Mutations in a nanobody directed at a bacterial transcriptional activator domain

The target was a bacterial transcriptional activator domain-containing protein from Acidobacteriota, and the sequence used may represent a single domain of it.

Target sequence: MVAAILRQVVGRESESQADNALVSAFRSQIVRALGEGRWRFADHFCDKLLAEEPRNLEAWLLKGHLAWRHFHDTQAALNCFQRVVILGGFESSNEYVARARNSLAQLLEQLS

Starting nanobody (VHH, 112 residues): EVQLVESGGGLVQAGGSLRLSCVASGITNDIYVTAWYRQPPGNERDWVATILIGGAEDADSVKGRFTVSRDNAKNTLYLQMNSLEPEDTATYYCWDWEDAIWGQGTLVTVSS

Modelled complex:
Amino acid sequence: MVAAILRQVVGRESESQADNALVSAFRSQIVRALGEGRWRFADHFCDKLLAEEPRNLEAWLLKGHLAWRHFHDTQAALNCFQRVVILGGFESSNEYVARARNSLAQLLEQLS
Amino acid sequence: EVQLVESGGGLVQAGGSLRLSCVASGITNDIYVTAWYRQPPGNERDWVATILIGGAEDADSVKGRFTVSRDNAKNTLYLQMNSLEPEDTATYYCWDWEDAIWGQGTLVTVSS
């Protein structure tokens, strides 16, 4: 049992290193696009990052804020913030999850 | 209404240090994603540094010399600038990309 687990972990490391480098490059593009006010470019690079790392909480949280504040698409924002909570665990102390819960609460209050 | 106010700029000799502050007021959340930019005289506004939940990212031109930090209890973003050079002369702005708001800027002049 232990030996089988160790063998699977070793196989994943080399693929993970390549994905991390690509994810880091996309994250830098997101930061630059946000700084230049290019909201659609920032959203585009979030999508590229998520294609490589679908569970990336930061990218989902950023997409939620873009949809909410810049695209004025409340449903897309709700979906993104809910994705952060689902992926990170709804009772998690993770800061990304905590901020997504706060954003969800604000959005739901606005809708009521 | 959200407002950002920068302070701490001034005249400093090359090799010196300054600490800039950006105080946010009227925000509905704690400061989440904030950044520093600078506009050298006669040039475009350039990205300096961003602080996200996952850590800070700096532009290559300031790497190792500038440190961005955040104090959420005071809704304040800081930029610690060390080893200043004449090419760091610029008006420095903080920016809240969630609300797409710029501060009014604080001038930093570095003399040789």
């Amino acid at each position: 049992m232990v030996a089988a687990i160790l063998r699977q972990v070793v196989g994943r490391e080399s693929e993970s290193q390549a994905d991390n480098a690509l994810v880091s490059a996309f994250r830098s593009q997101i930061v630059r696009a946000l700084g230049e006010g290019r909201w659609r470019f920032a959203d585009h690079f979030c999508d590229k990052l998520l294609a490589e790392e679908p569970r990336n909480l930061e990218a989902w949280l950023l997409k939620g804020h873009l949809a909410w504040r810049h695209f004025h698409d409340t449903q897309a924002a709700l979906n993104c913030f809910q994705r952060v909570v689902i992926l990170g665990g709804f009772e998690s102390s993770n800061e990304y999850v905590a901020r997504a819960r706060n954003s969800l609460a604000q959005l739901l209050e606005q809708l009521s | 209404e959200v407002q950002l106010v920068e302070s701490g700029g001034g005249l400093v000799q090359a090799g010196g240090s300054l600490r800039l502050s950006c105080v946010a007021s009227g925000i509905t959340n704690d400061i989440y994603v904030t950044a520093w930019y600078r506009q050298p005289p006669g040039n475009e506004r350039d990205w300096v540094a961003t602080i996200l939940i996952g850590g800070a990212e700096d532009a290559d031109s300031v790497k190792g010399r500038f440190t961005v930090s955040r104090d959420n209890a005071k809704n304040t973003l800081y930029l610690q600038m060390n080893s200043l050079e004449p090419e760091d002369t610029a008006t420095y702005y903080c920016w809240d990309w969630e609300d797409a708001i710029w501060g009014q800027g604080t001038l930093v002049t570095v003399s040789s």

The site was a helical surface combining nonpolar target residues (Val31, Leu34, Trp39, Leu61, Leu62) with charged ones (Arg27, Arg32, Glu58, Glu95, Arg99). The starting binder engaged it through all three CDR loops and part of the framework. Residues are numbered sequentially along each chain, not by an antibody scheme, and all mutations were in the binder. Nothing was tested at the bench: all structures and effects on binding came from a model.

1. T28A + L52S underperformed the starting design in silico, and no reliable pose was obtained. Binder Thr28 in CDR1 had made no consistent contact, while Leu52 in CDR2 had grazed target Arg27, Val31 and Glu58. Shrinking the leucine may have removed useful nonpolar bulk, but the two mutations were not separated.

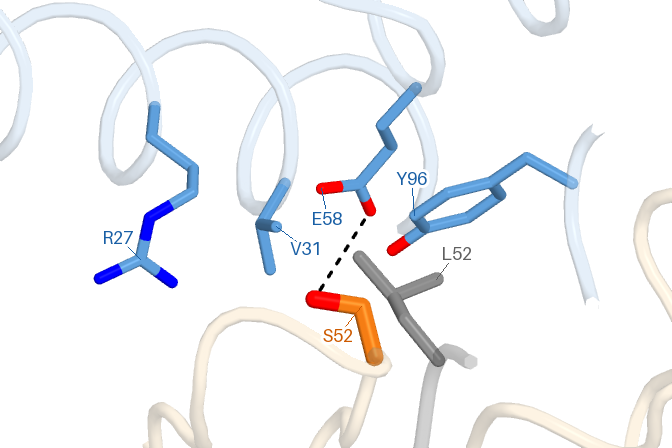
L52S near target Arg27, Val31, Glu58 and Tyr96, with the old side chain in gray, the new one in orange and target residues in blue. Each close-up shows one of several predicted models, with close polar atoms joined by dashes; the text goes by what most predictions agree on, which may be fewer bonds.

2. Y32W + D58Y gave a predicted gain and became the running best. In CDR1, binder Trp32 kept the tyrosine's packing against target Leu61, His65 and Arg99 and also reached Leu62, as might be expected of a larger ring. In CDR2, Tyr58 brushed target Arg32, where the aspartate had made no lasting contact. Either mutation could have contributed.

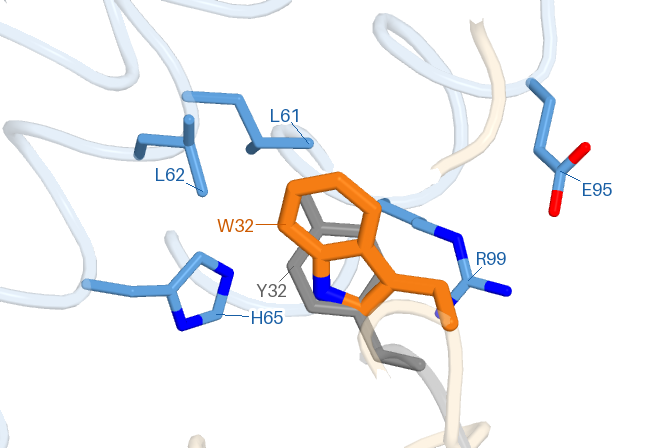
Y32W among target Leu61, Leu62, His65, Glu95 and Arg99.

3. E57K was less likely to bind, by the model, and could not be placed with confidence. Binder Glu57 in CDR2 had hydrogen-bonded to target Ser28 and lain against Val31. With target Arg27 and Arg32 on the same helix, a positive charge here was probably repelled.

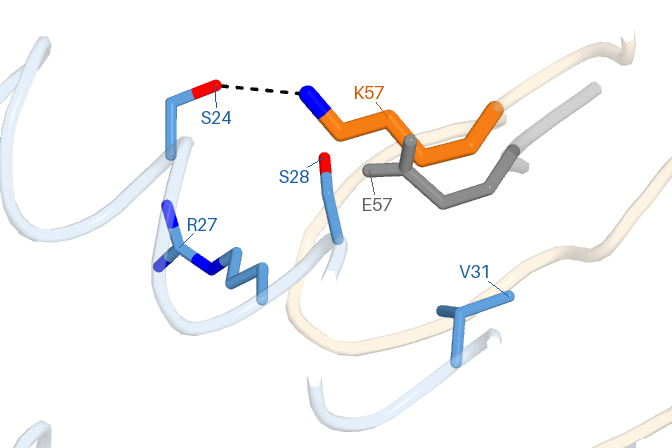
E57K beside target Ser24, Arg27, Ser28 and Val31.

4. N29E left predicted binding essentially unchanged and was not kept. Binder Asn29 in CDR1 had only skimmed target Asn102, whereas the glutamate formed a salt bridge with target Arg99. Binder Arg70 also paired with target Glu95. Exposed ion pairs often barely repay the cost of shedding water, which may explain the lack of benefit.

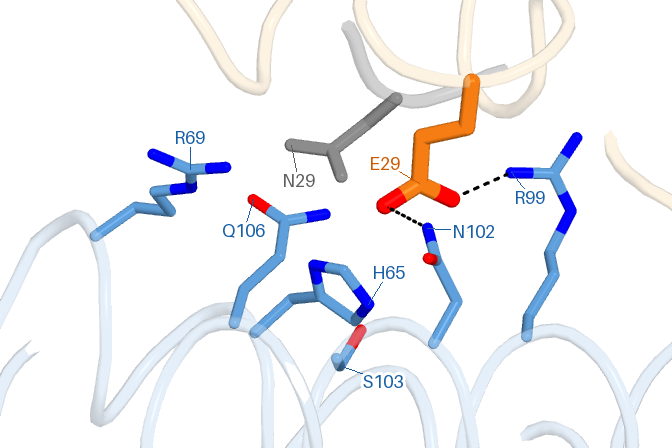
N29E with target His65, Arg69, Arg99, Asn102, Ser103 and Gln106.

5. N29D also performed on a par with the running best in silico and was set aside. The shorter acid retained the asparagine's marginal contact with target Asn102. Elsewhere, binder Leu52 met target Leu62, while binder Arg70 came close to the like charge of target Arg99.

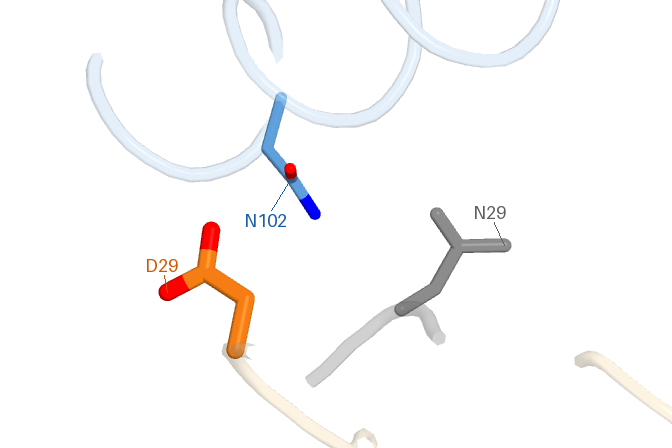
N29D near target Asn102, with the old binder superimposed on the new pose.

6. G54R produced neither a predicted gain nor a loss and was not retained. The backbone hydrogen bond from this CDR2 position moved from target Glu58 to Arg27, and the arginine rested on target Tyr96. There was evidently room for a long side chain, but no clear reward for it.

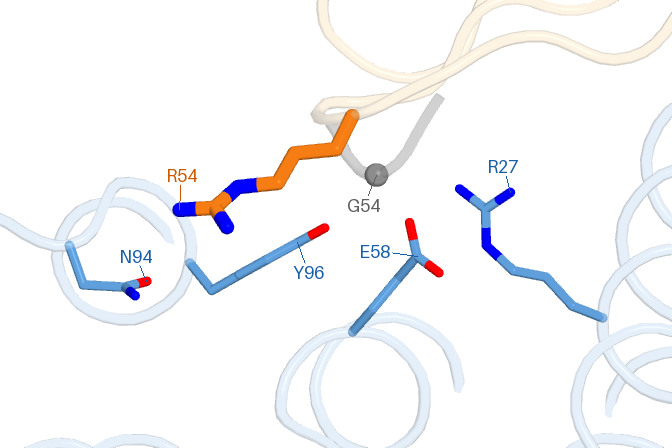
G54R with target Arg27, Glu58, Asn94 and Tyr96.

7. L52M + D99H outperformed the running best in silico and replaced it. Binder Met52 kept the leucine's contacts with target Val31 and Glu58 and extended to Arg27 and Leu62, suggesting that the flexible chain fitted better. In CDR3, His99 gave up the aspartate's salt bridge with target Arg69, which therefore appeared dispensable. Binder Trp32 also gained a hydrogen bond to target Glu58, and framework Trp47 met target Glu36. The gain could not be assigned to either mutation alone.

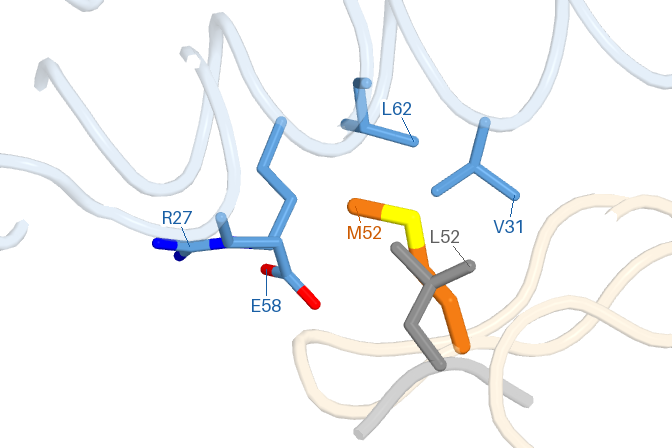
L52M among target Arg27, Val31, Glu58 and Leu62.

8. A56V + E57I + E98D brought a predicted loss. Binder Val56 lost the alanine's faint contact with target Val31. Ile57 packed against target Arg27 and Val31 but could not reproduce the glutamate's hydrogen bond to Ser28 or salt bridge with Arg32. In CDR3, Asp98 paired with target Arg69 instead of Arg99 and hydrogen-bonded to His65 and His70. The pose shifted and binder Trp32 parted from target Glu58, so the new polar contacts may have come at the expense of better ones.

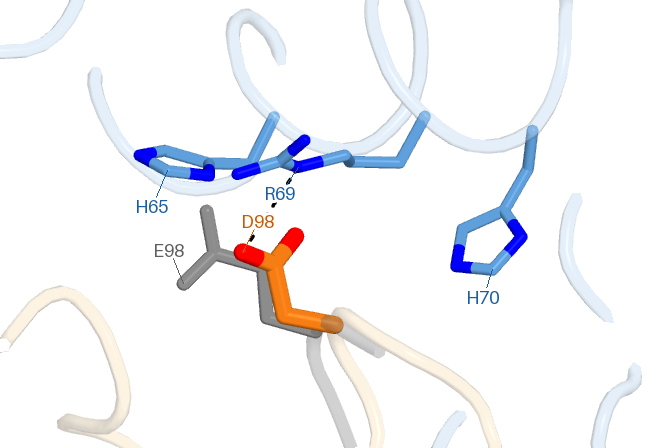
E98D with target His65, Arg69 and His70, the old binder overlaid on the new pose.

9. D30P made binding less likely, by the model. The proline in CDR1 preserved a backbone hydrogen bond to target Arg99 and removed an acid that had sat near target Glu95. Binder Ile53 and Gly54 gained backbone hydrogen bonds to target Glu58, although binder Trp47 left target Glu36. These mostly favorable-looking changes did not explain the loss.

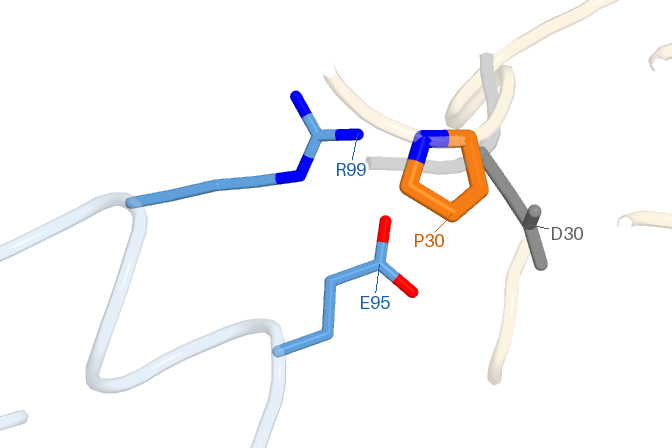
D30P near target Glu95 and Arg99.

10. W32K + V33R + I53R caused a large predicted loss, with no dependable pose. Binder Trp32 had packed against target Glu58, Leu61, Leu62, His65, Tyr96 and Arg99. Its neighbor Val33 had lightly touched target Leu34 and Leu62, and Ile53 in CDR2 had rested on target Tyr96. Putting positive charges against a partly nonpolar surface flanked by arginines was probably costly, although the share of each mutation was unknown.

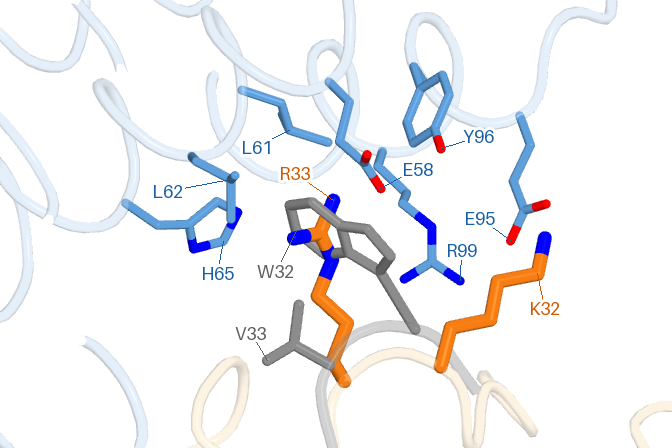
W32K and V33R, overlaid on the earlier design's pose, with target Glu58, Leu61, Leu62, His65, Glu95, Tyr96 and Arg99.

11. D30P + I31L + W97M yielded a predicted gain, and all three mutations were carried forward. Binder Pro30 held the backbone hydrogen bond to target Arg99, which Leu31, like the isoleucine, only grazed. In CDR3, Met97 still covered target Leu34, Leu62 and His65 but lost the tryptophan's contacts with Leu66 and His70. Binder Ala100 now rested on target Arg69. Because D30P alone had underperformed, the gain presumably required at least one of the other mutations, though the contacts offered no clear reason for it.

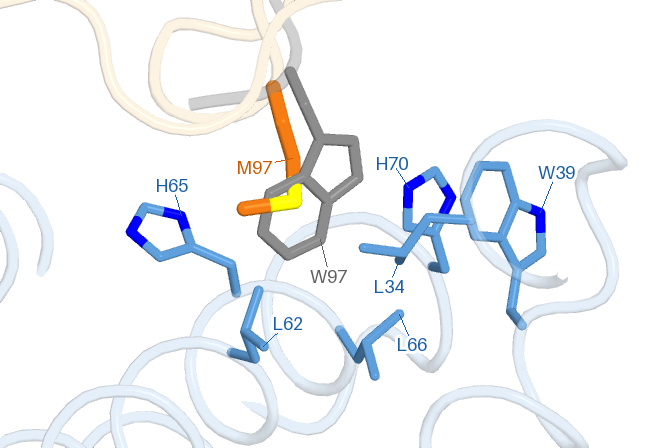
W97M among target Leu34, Trp39, Leu62, His65, Leu66 and His70.

12. L31D + T50S fell far below the running best in silico and gave no trustworthy pose. Binder Leu31 had made little contact beyond a touch on target Arg99, so an acid there may have disturbed the loop itself. In CDR2, Ser50 lacked the methyl group of the threonine that had packed against target Val31. Either change could have been responsible.

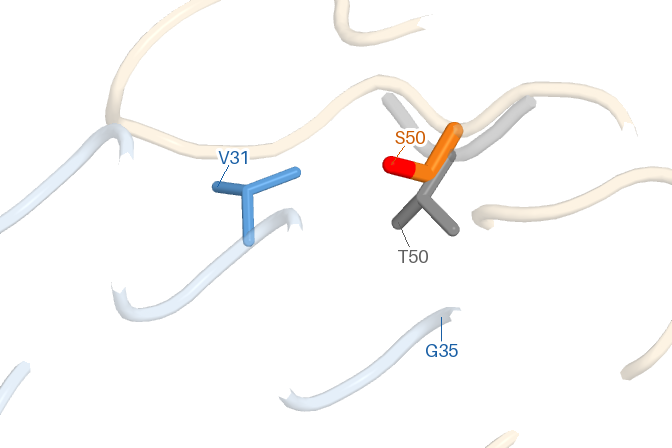
T50S near target Val31 and Gly35, with the mutant superimposed on the earlier design's pose.

13. W32Y, a return to the starting residue, was much less likely to bind, by the model. The tyrosine still contacted target Leu61, His65 and Arg99 and hydrogen-bonded to the Glu58 backbone, but it no longer packed against Glu58, Leu62 or Tyr96. Binder Trp47 and Tyr58 also lost contacts with target Glu36 and Arg32, respectively. This single mutation isolated the value of Trp32, whose broader ring probably filled the space between the target helices more completely.

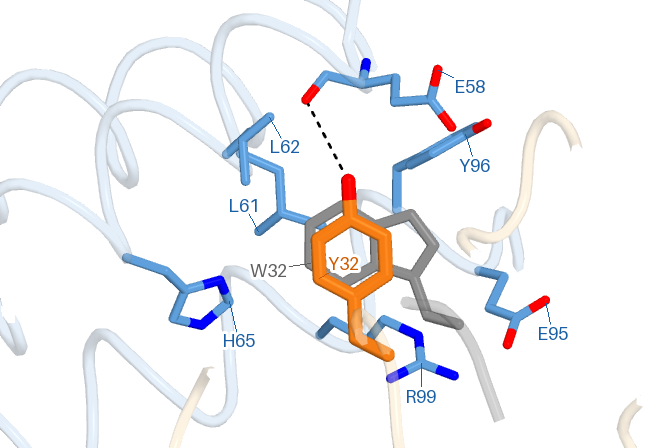
W32Y among target Glu58, Leu61, Leu62, His65, Glu95, Tyr96 and Arg99.

14. M52I + G54S + A100D roughly matched the running best in silico and was not adopted. Binder Ile52 reproduced the methionine's packing against target Arg27, Val31 and Glu58, and Ser54 added hydrogen bonds to target Arg27 and Glu58. However, Asp100 lost the alanine's contact with target Arg69, and binder Trp32 disengaged from target Glu58 and Tyr96. These changes may have canceled out.

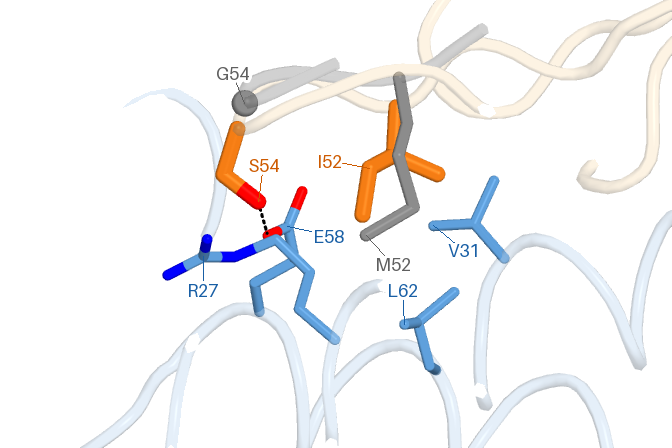
M52I and G54S with target Arg27, Val31, Glu58 and Leu62.

15. V33W led to a large predicted loss. The new CDR1 tryptophan packed against target Val31, Leu34 and Leu62, more contact than the valine had made. Yet the pose shifted, separating binder Trp32 from target His65 and binder Trp47 from target Glu36. The ring was probably too large for the space and displaced its neighbors.

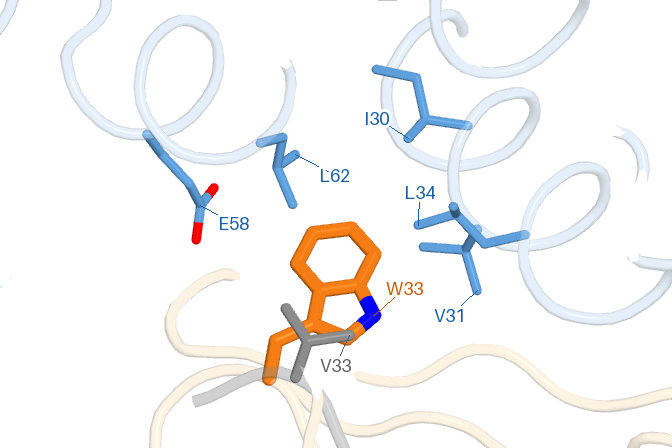
V33W among target Ile30, Val31, Leu34, Glu58 and Leu62.

16. T50I was more likely to bind, by the model, and became the running best. Binder Thr50 had packed only against target Val31, whereas the isoleucine also reached Leu34 and Gly35. Replacing a hydroxyl with a modestly larger hydrocarbon group apparently suited this nonpolar patch. The gain came despite binder Glu57 losing its contact with target Ser28.

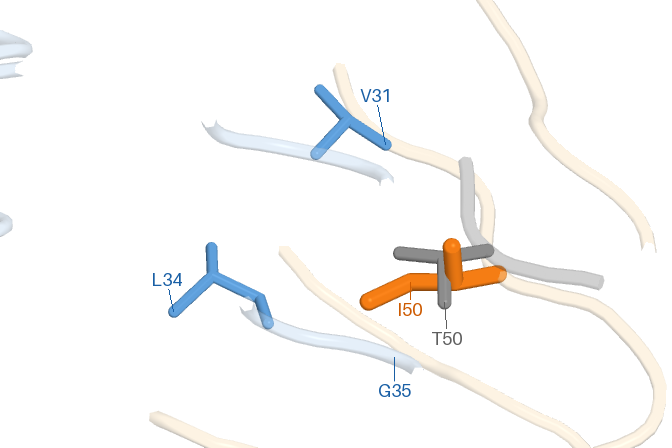
T50I beside target Val31, Leu34 and Gly35.

17. N29Y made no appreciable difference to predicted binding and was dropped. The tyrosine lay against target Ala98 as well as Arg99, which the asparagine had already contacted in this design. Together with the two acidic mutants, this suggested a tolerant position at the rim of the interface.

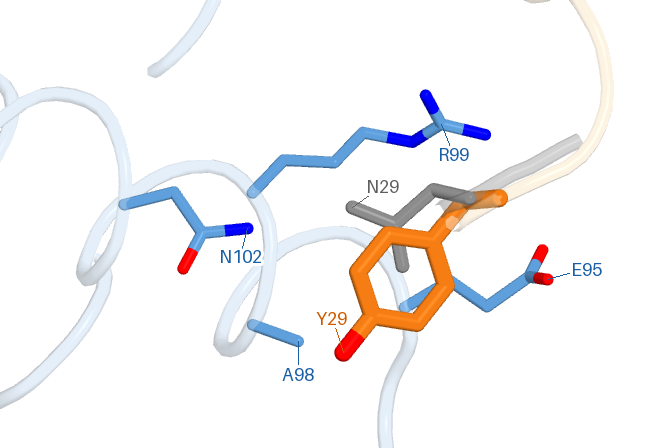
N29Y with target Glu95, Ala98, Arg99 and Asn102.

18. P30D + L31Q + M52K underperformed by a wide margin in silico, and its pose was unresolved. Binder Pro30 had made a backbone hydrogen bond to target Arg99, with Leu31 in slight contact alongside. Met52 had packed against target Val31, Glu58 and Leu62, and a lysine charge may have been poorly accommodated among the nonpolar groups despite the nearby acid. The CDR1 mutations could also have contributed.

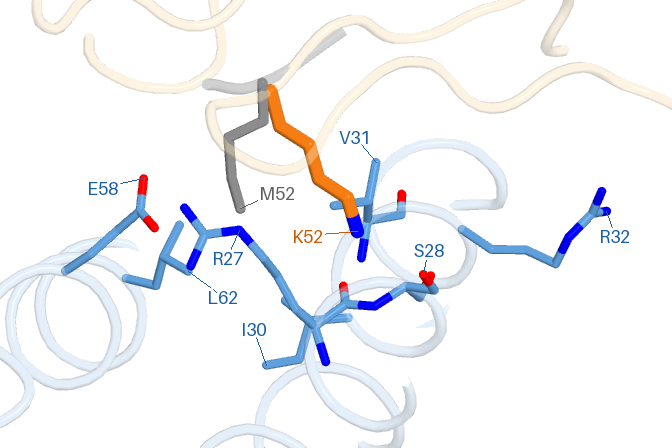
M52K, overlaid on the earlier design's pose, with target Arg27, Ser28, Ile30, Val31, Arg32, Glu58 and Leu62.

19. I53T produced a predicted gain and was retained. Binder Ile53 had made only glancing contacts with target Arg27, Glu58, Glu95 and Tyr96. The threonine mutant formed a backbone hydrogen bond to target Arg27, and binder Thr28 gained a hydrogen bond to target Asn102. A smaller, polar side chain may have let the loop settle better into these largely polar surroundings.

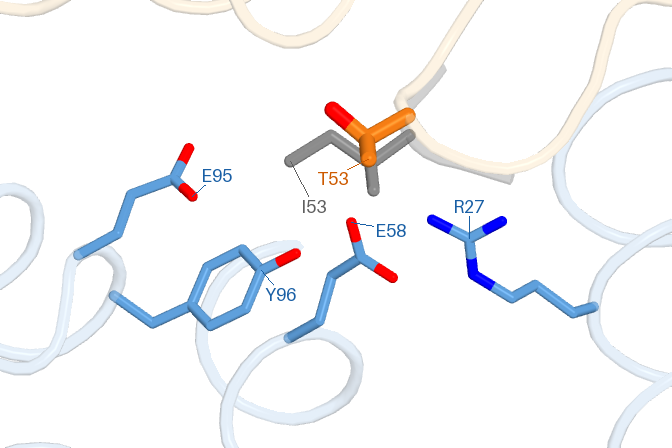
I53T with target Arg27, Glu58, Glu95 and Tyr96.

The best design overall was mutant 19, which carried D30P + I31L + Y32W + T50I + L52M + I53T + D58Y + W97M + D99H. It was far more likely to bind than the starting design, by the model, and its interface was predicted with confidence.

Final sequence: EVQLVESGGGLVQAGGSLRLSCVASGITNPLWVTAWYRQPPGNERDWVAIIMTGGAEYADSVKGRFTVSRDNAKNTLYLQMNSLEPEDTATYYCWDMEHAIWGQGTLVTVSS

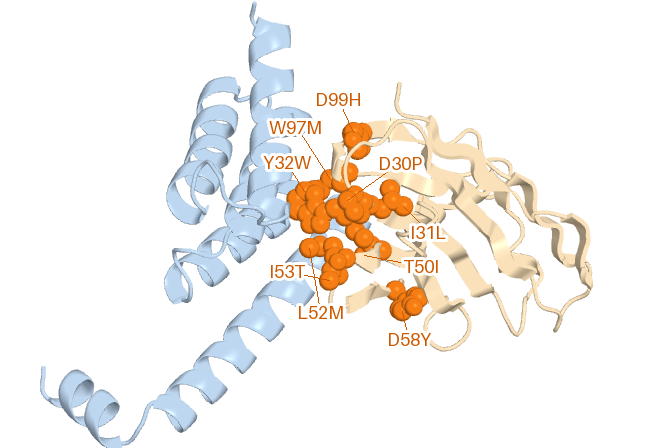
The final complex, with the target in pale blue, the binder in pale orange and side chains that differ from the start as orange spheres.

The predictions favored a closely fitted nonpolar core. The best-supported requirement was tryptophan at binder position 32, spanning target Leu61, Leu62, His65, Tyr96 and Arg99 and hydrogen-bonding to Glu58. Isoleucine was preferred to threonine at binder position 50, over target Val31, Leu34 and Gly35. Medium-sized hydrophobic residues served at binder position 52, against target Val31, and at 97, against target Leu34 and Leu62, although neither position was varied alone. Binder Trp95 on target Trp39, and framework Tyr37 and Trp47 around target Gly35, were never mutated.

Around this core, the favored design placed threonine at binder position 53 and acids opposite the target's arginines: binder Glu57 and Asp60 at Arg32, and binder Glu98 at Arg99. Binder positions 29 and 54 tolerated the changes tried without rewarding them. The predictions argued against a smaller ring at binder position 32, a bulky residue at 33 and a positive charge at 57. Less certainly, they also disfavored charged or small polar residues in the core and polar residues at binder position 31. Added contacts were no guarantee of a predicted gain, particularly when they loosened the packing of binder Trp32.